Substitutions in a minibinder against limonene-1,2-epoxide hydrolase

A tryptophan on a strand of limonene-1,2-epoxide hydrolase from Neptunomonas marks the target site, a largely nonpolar surface that also includes several phenylalanines and a few basic residues.

Target sequence: MKASETLEEYIRFFNTLEQGLNNGALERLTHANMRFSDPFNDVQGREQVTAVLTHFVKQVKAPHFNVLHIAWDQQVCLLRWDFSGELPKIGQWSFPGVSEIHFNDEGLITLHQDHWDASQFFYQKLPIIGPVLRWIRKQAQPA

Starting binder, 64 residues: SNYDEDDLALADFLMQFAKYGLREHFGLTKEEIDELEEQAYDEADNEVEALARFLELAEEKINQ

The predicted pose of the binder on its target:
Amino acid sequence: MKASETLEEYIRFFNTLEQGLNNGALERLTHANMRFSDPFNDVQGREQVTAVLTHFVKQVKAPHFNVLHIAWDQQVCLLRWDFSGELPKIGQWSFPGVSEIHFNDEGLITLHQDHWDASQFFYQKLPIIGPVLRWIRKQAQPA
Amino acid sequence: SNYDEDDLALADFLMQFAKYGLREHFGLTKEEIDELEEQAYDEADNEVEALARFLELAEEKINQ
């Protein structure tokens, strides 16, 4: 499979994550020993990547990556995207980002590195982490 | 306490950002943060209480 064809399916996979994690899409598109990293994670091996992505779809509802630019340098691709999704109980979450994706000669993904500014969310939401936590704990308490 | 699935997911999400912020803005090492997280989960019954305990431990660490 060509790297460009793998990329098209991979973008579709990331926009249908819950289904794709259960239908073998990652196994078809990636090398068994792929590396995945983002501001929170740096893991090696498809099993660990599957765990990270499974955790992500439990945390974020309706995740969507709107790809705006695609730039290739041989077996390396840079994707510029806008992310949107919903955090339960606190609302919409969106930010711009870039993925660096590497392919082997068989067109399988060997590396996926996401670059985005996690500090922006931290600074914007830091004042609410405590109050949100207190609110969650208060509504779960017995009367 | 009766936390629903969304409460647990939100607590997990906030934990990731708390750990990120401690590393990037308060200078804790990954090893220090992992130790605090492990202790918090050892002392808590769920993700919400683990986040609460983690934040207490982190505050104590920062103020040393």

All structures and binding outcomes here come from computation, and none is measured. Initially, the binder's first helix lies against target Trp93, Phe40 and Phe121, while its third helix meets target Leu133, Ile136 and Arg137. Each step alters the working design, the best binder so far, and is compared with it. Substitutions always refer to the binder.

Step 1. Asp6Asn/Asp12Tyr removes two acids from the first helix, one resting on target Pro88 and the other hydrogen-bonded to target His55. Predicted affinity is essentially unchanged, and neither substitution is kept. Tyr12 lies against His55 without the hydrogen bond, and Asn6 only grazes target Lys61. The two charges appear dispensable, although opposing effects could cancel.

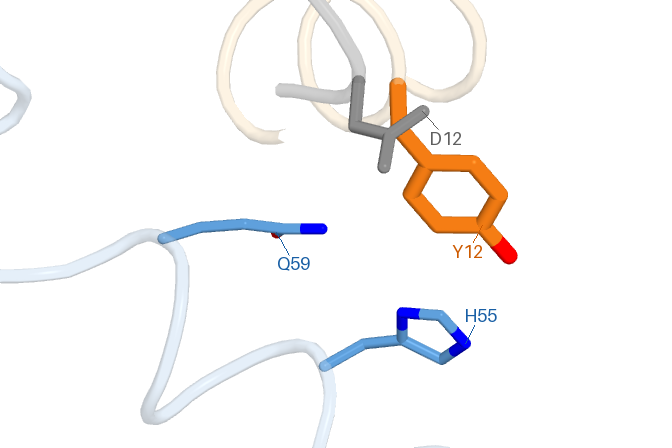
Asp12Tyr near target His55 and Gln59, with the old side chain gray, the new one orange and target residues blue. Here and below, any dashes link polar atoms that lie close in one sampled model; the description keeps to bonds found in a majority of the models.

Step 2. Tyr20Trp enlarges a ring that touches target Pro39, Phe40, Ala118 and Ser119 and hydrogen-bonds to that serine. By the model, the variant is about as likely to bind, so tyrosine stays. The indole reaches target Phe122 but forfeits the hydrogen bonds, plausibly an even exchange of polar contact for nonpolar surface.

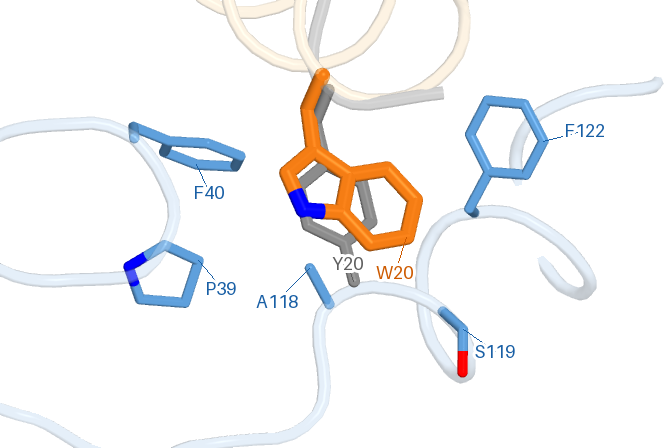
Tyr20Trp beside target Pro39, Phe40, Ala118, Ser119 and Phe122.

Step 3. Ala52Trp replaces a third-helix methyl group that touches only target Arg137. Predicted affinity increases, and the substitution enters the working design. Trp52 spans target Leu133, Arg134 and Arg137, and binder Leu14 gains contact with target Phe121 and Leu133. A broad ring can cover both leucine and the aliphatic stems of arginines, which may outweigh the hydrogen bonds lost at binder Tyr20 and His25.

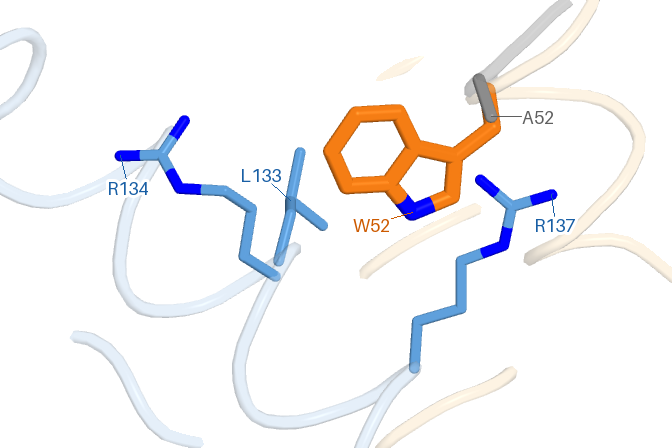
Ala52Trp with target Leu133, Arg134 and Arg137.

Step 4. Leu10Ile changes the branching of a first-helix residue now lying against target Lys89 and Ile90. The model rates this variant less likely to bind, and leucine is retained. Ile10 touches target Leu87, Pro88 and Ile90, while binder Leu14 loses target Phe121. Branching next to the backbone may seat the helix less well, even with hydrophobicity conserved.

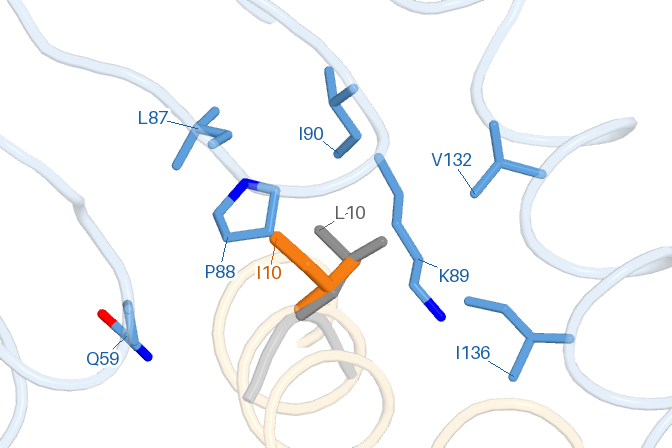
Leu10Ile among target Leu87, Pro88, Lys89 and Ile90.

Step 5. Asp12Ser/Phe17Leu/Tyr20Trp/Glu59Ala alters four positions. Asp12 hydrogen-bonds to target His55 and Gln59, Phe17 touches target Phe40, Ala118, Phe121 and Phe122, and Tyr20 touches target Pro39, Phe40 and Ala118; binder Glu59 has no lasting target contact. Together they increase predicted affinity, and all four are carried forward. Ser12 preserves the bond to Gln59, Leu17 still meets all three phenylalanines, and Trp20 adds target Ser119 and Phe122. A smaller residue at 17 may accommodate the indole, which is neutral alone in step 2, but no single substitution can be credited.

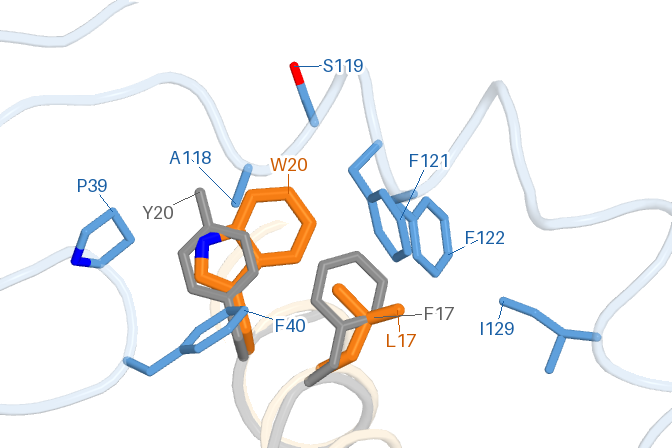
Tyr20Trp and Phe17Leu against target Pro39, Phe40, Phe121 and Phe122.

Step 6. Ala9Asn/Leu10Met/Phe13Ala/Trp52Asp involves both contacting helices. Ala9 skims target Lys58 and Gln59, Leu10 touches target Ile90, Phe13 sits among target Phe40, Gln59, Leu87, Trp93 and Phe121, and Trp52 covers target Leu133, Arg134 and Arg137. Predicted affinity decreases sharply, and the set is discarded. Ala13 reaches only Gln59. Asn9 hydrogen-bonds to the Lys58 backbone, Met10 adds target Ile136, and Asp52 forms a salt bridge with Arg137. These gains probably cannot replace two large rings, though the individual costs are unresolved.

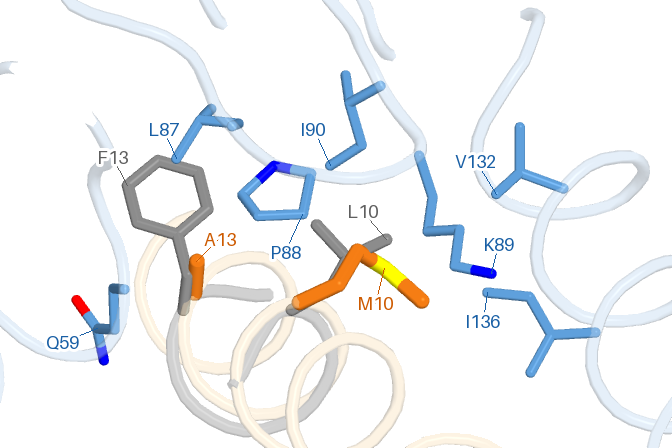
Leu10Met and Phe13Ala near target Gln59, Leu87, Ile90 and Ile136.

Step 7. Asp4Arg reverses the charge of an N-terminal loop residue that forms a salt bridge with target Lys89. The binder becomes more likely to bind, by the model, and Arg4 is adopted. The contacts do not explain this: arginine places a like charge near Lys89, binder Asp6 loses its salt bridge with target Lys61, and the only gain is binder Val48 against target Ile136.

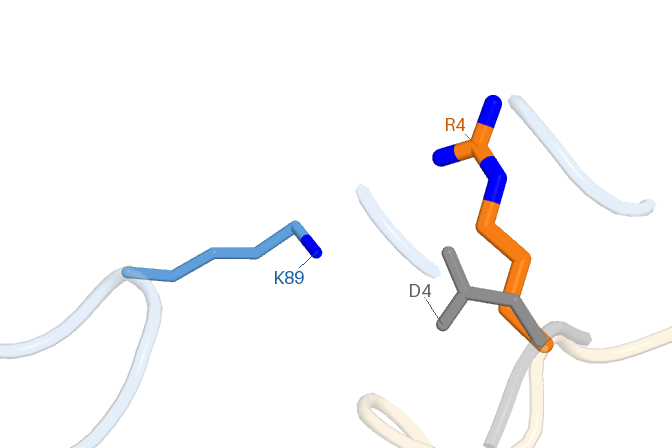
Asp4Arg next to target Lys89.

Step 8. Phe13Gln/Glu49Arg replaces the ring beside target Trp93 and Phe121, along with a third-helix acid paired with target Arg137. A large decrease in predicted affinity follows, and both are rejected. The model finds no reliable placement for the binder. A polar amide in an aromatic patch and a positive charge facing arginine are both plausible causes.

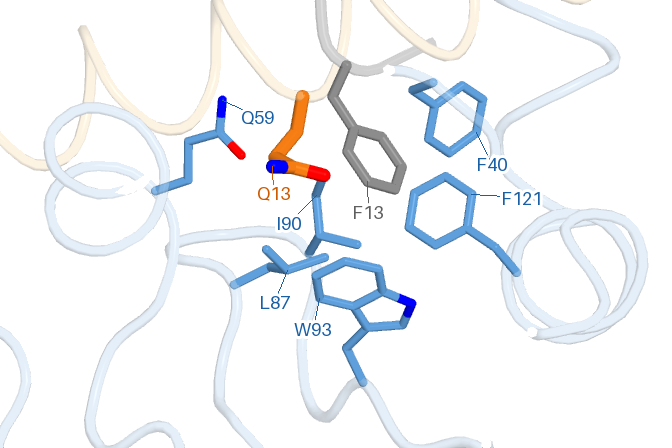
Phe13Gln with target Phe40, Leu87, Trp93 and Phe121.

Step 9. Leu51Val shortens a third-helix side chain in contact with target Leu133. This variant is much less likely to bind, by the model, so Leu51 remains. Valine still touches Leu133, but binder Leu14 loses target Ile129, and the backbone hydrogen bond between binder Asn2 and target Ala140 disappears. These distant changes suggest that leucine helps position the binder as a whole.

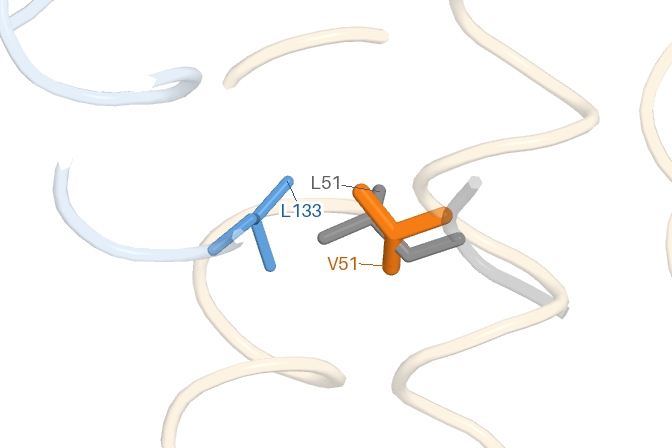
Leu51Val opposite target Leu133.

Step 10. Gly21Ala adds a methyl group where the first helix hardly reaches target Phe122. Predicted affinity increases, and the working design takes the alanine. Ala21 now rests against the Phe122 ring, although binder His25 loses a hydrogen bond to target Tyr123. The methyl probably fills a small gap, and alanine also favors helix formation more than glycine does.

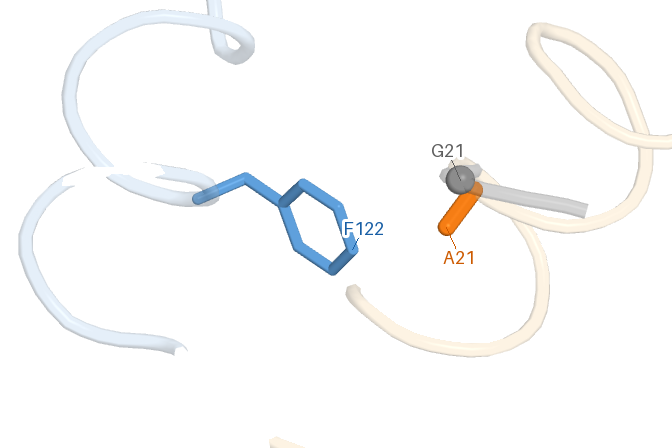
Gly21Ala beside target Phe122.

Step 11. Leu51Ala cuts the side chain facing target Leu133 back to a methyl group. The modelled likelihood of binding falls steeply, and the substitution is dropped. No dependable bound arrangement emerges. With step 9, this suggests that the position needs leucine's length, whether to meet the target or to support the binder's own fold.

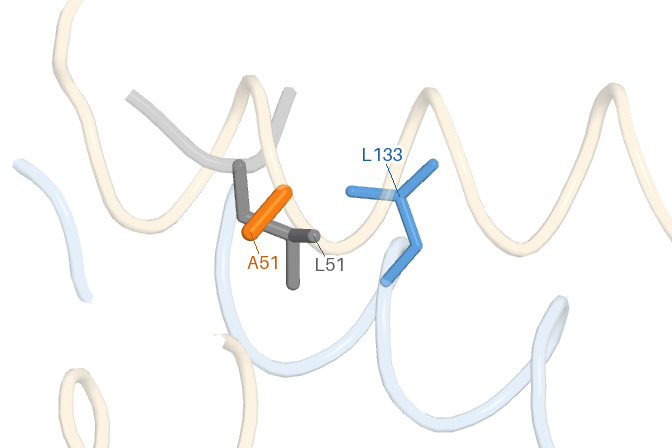
Leu51Ala facing target Leu133.

Step 12. Leu17Ile exchanges one isomer for another against target Phe40, Phe121 and Phe122. Predicted affinity decreases, leaving Leu17 in place. Isoleucine touches the same three rings, so the contacts offer no explanation. As at position 10, branching near the backbone may suit the helix less well.

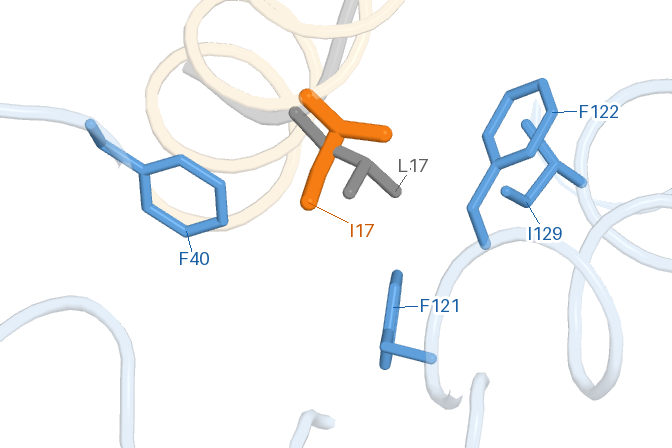
Leu17Ile among target Phe40, Phe121 and Phe122.

Step 13. Trp20His shrinks the ring that spans target Pro39, Phe40, Ala118, Ser119 and Phe122. By the model, binding is far less likely, and tryptophan is kept. His20 hydrogen-bonds to target Asp117 but retains only Pro39 and Phe40 of the former partners, while binder Phe13 loses target Phe121. The smaller, more polar ring apparently covers too little of this surface.

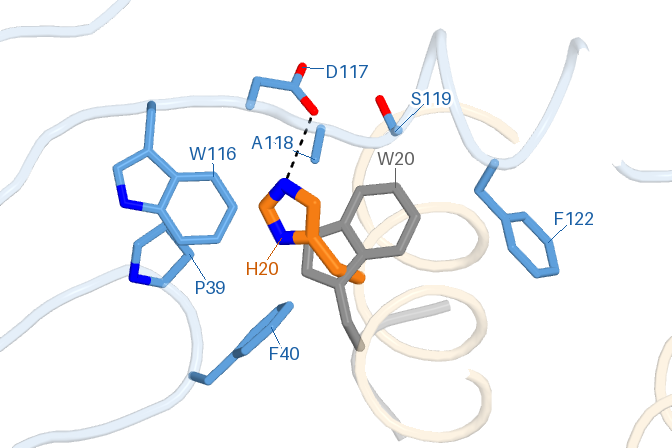
Trp20His near target Pro39, Phe40, Asp117 and Phe122.

Step 14. Trp20Tyr/Trp52Ala restores two starting residues, removing the indoles that extend to target Phe122 and Leu133, respectively. The pair greatly decreases predicted affinity and is not retained. Tyr20 misses Phe122, Ala52 touches only target Arg137, and binder Leu14 loses Leu133. Reduced nonpolar coverage is the likely cause, but it cannot be apportioned between the two positions.

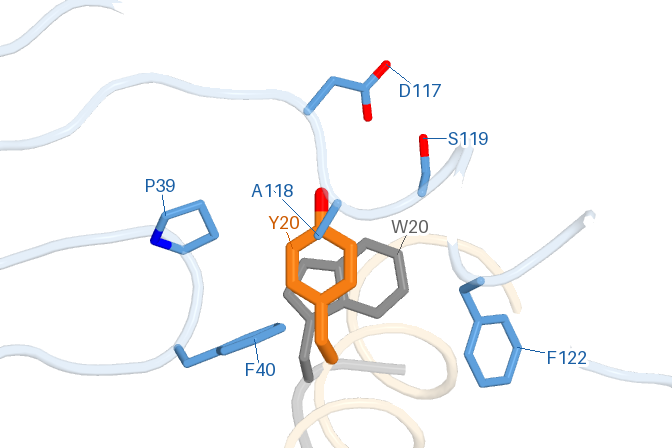
Trp20Tyr with target Pro39, Phe40, Ala118, Ser119 and Phe122.

Step 15. Gln16Leu/Trp52Val replaces a first-helix amide that touches target Phe40 and hydrogen-bonds to target Gln59, plus the indole over target Leu133, Arg134 and Arg137. The result is more likely to bind, by the model, and both substitutions join the working design. Leu16 keeps Phe40 without the hydrogen bond, Val52 touches only Arg137, and binder Ala9 gains target Lys58. Leucine may be the better partner for a phenyl ring, though its effect is not isolated. Tryptophan at 52 is evidently not required in this combination.

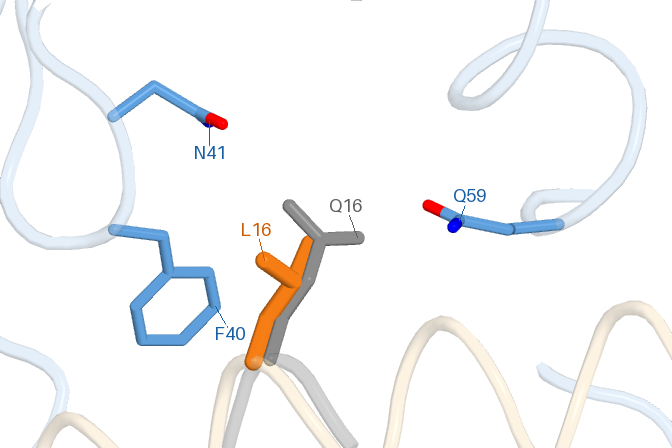
Gln16Leu beside target Phe40, Asn41 and Gln59.

Step 16. Trp20Asn puts a small amide in place of the ring lying between target Pro39 and Phe122. Predicted affinity decreases markedly, and Trp20 stays. Asn20 hydrogen-bonds to the backbone of target Ala118 and Ser119 but otherwise touches only target Phe40, and binder Phe13 again loses target Phe121. As with histidine, new hydrogen bonds seem a poor return for lost aromatic surface.

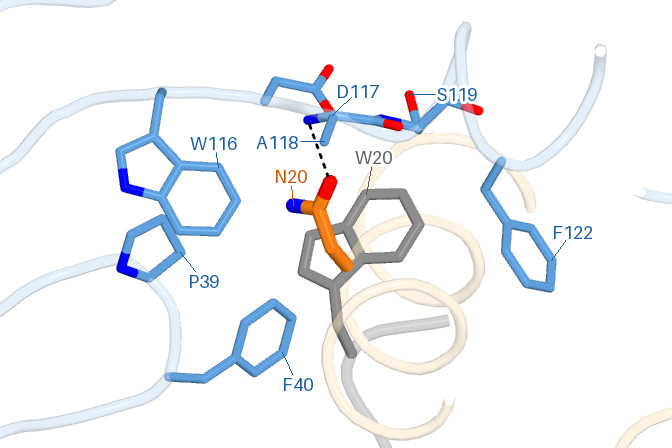
Trp20Asn among target Pro39, Phe40, Ala118, Ser119 and Phe122.

The best design overall comes from step 15 and differs from the start by Asp4Arg/Asp12Ser/Gln16Leu/Phe17Leu/Tyr20Trp/Gly21Ala/Ala52Val/Glu59Ala. Its predicted affinity is much higher, and its interface is modelled with confidence.

Final binder: SNYREDDLALASFLMLLAKWALREHFGLTKEEIDELEEQAYDEADNEVEALVRFLELAAEKINQ

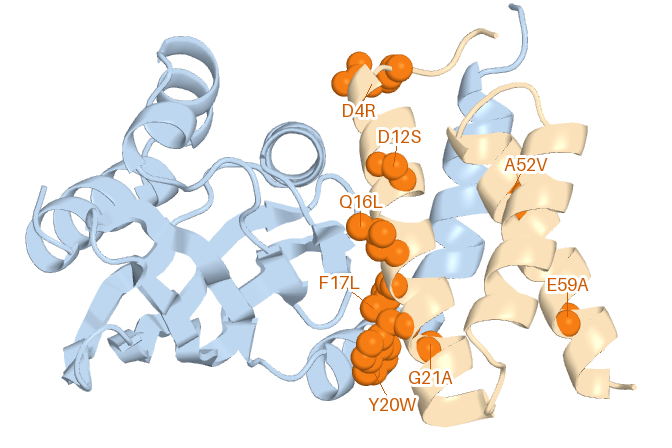
The final complex, with the target pale blue, the binder pale orange and side chains that differ from the start as orange spheres.

Against this target, the predictions favor a nonpolar first-helix face across target Phe40, Trp93, Phe121 and Phe122. It carries phenylalanine at binder position 13, though that ring is only replaced alongside other substitutions, and a large aromatic at 20, preferably tryptophan when 17 is leucine. Leucine is favored over isoleucine at 10 and 17, and alanine over glycine at 21. Leucine at 16 and serine at 12 are supported only in combination.

On the third helix, the predictions favor leucine at 51 against target Leu133, while 52 accepts tryptophan or, together with Leu16, valine. Binder Asp7 and Glu49 retain salt bridges with target Lys89 and Arg137, but neither is tested alone, and the unexplained preference for Arg4 shows that not every modelled salt bridge is worth preserving. The changes to avoid are shortening Leu51, stripping the ring from position 13, and trading the large aromatic at 20 for a smaller polar residue, even one that adds hydrogen bonds.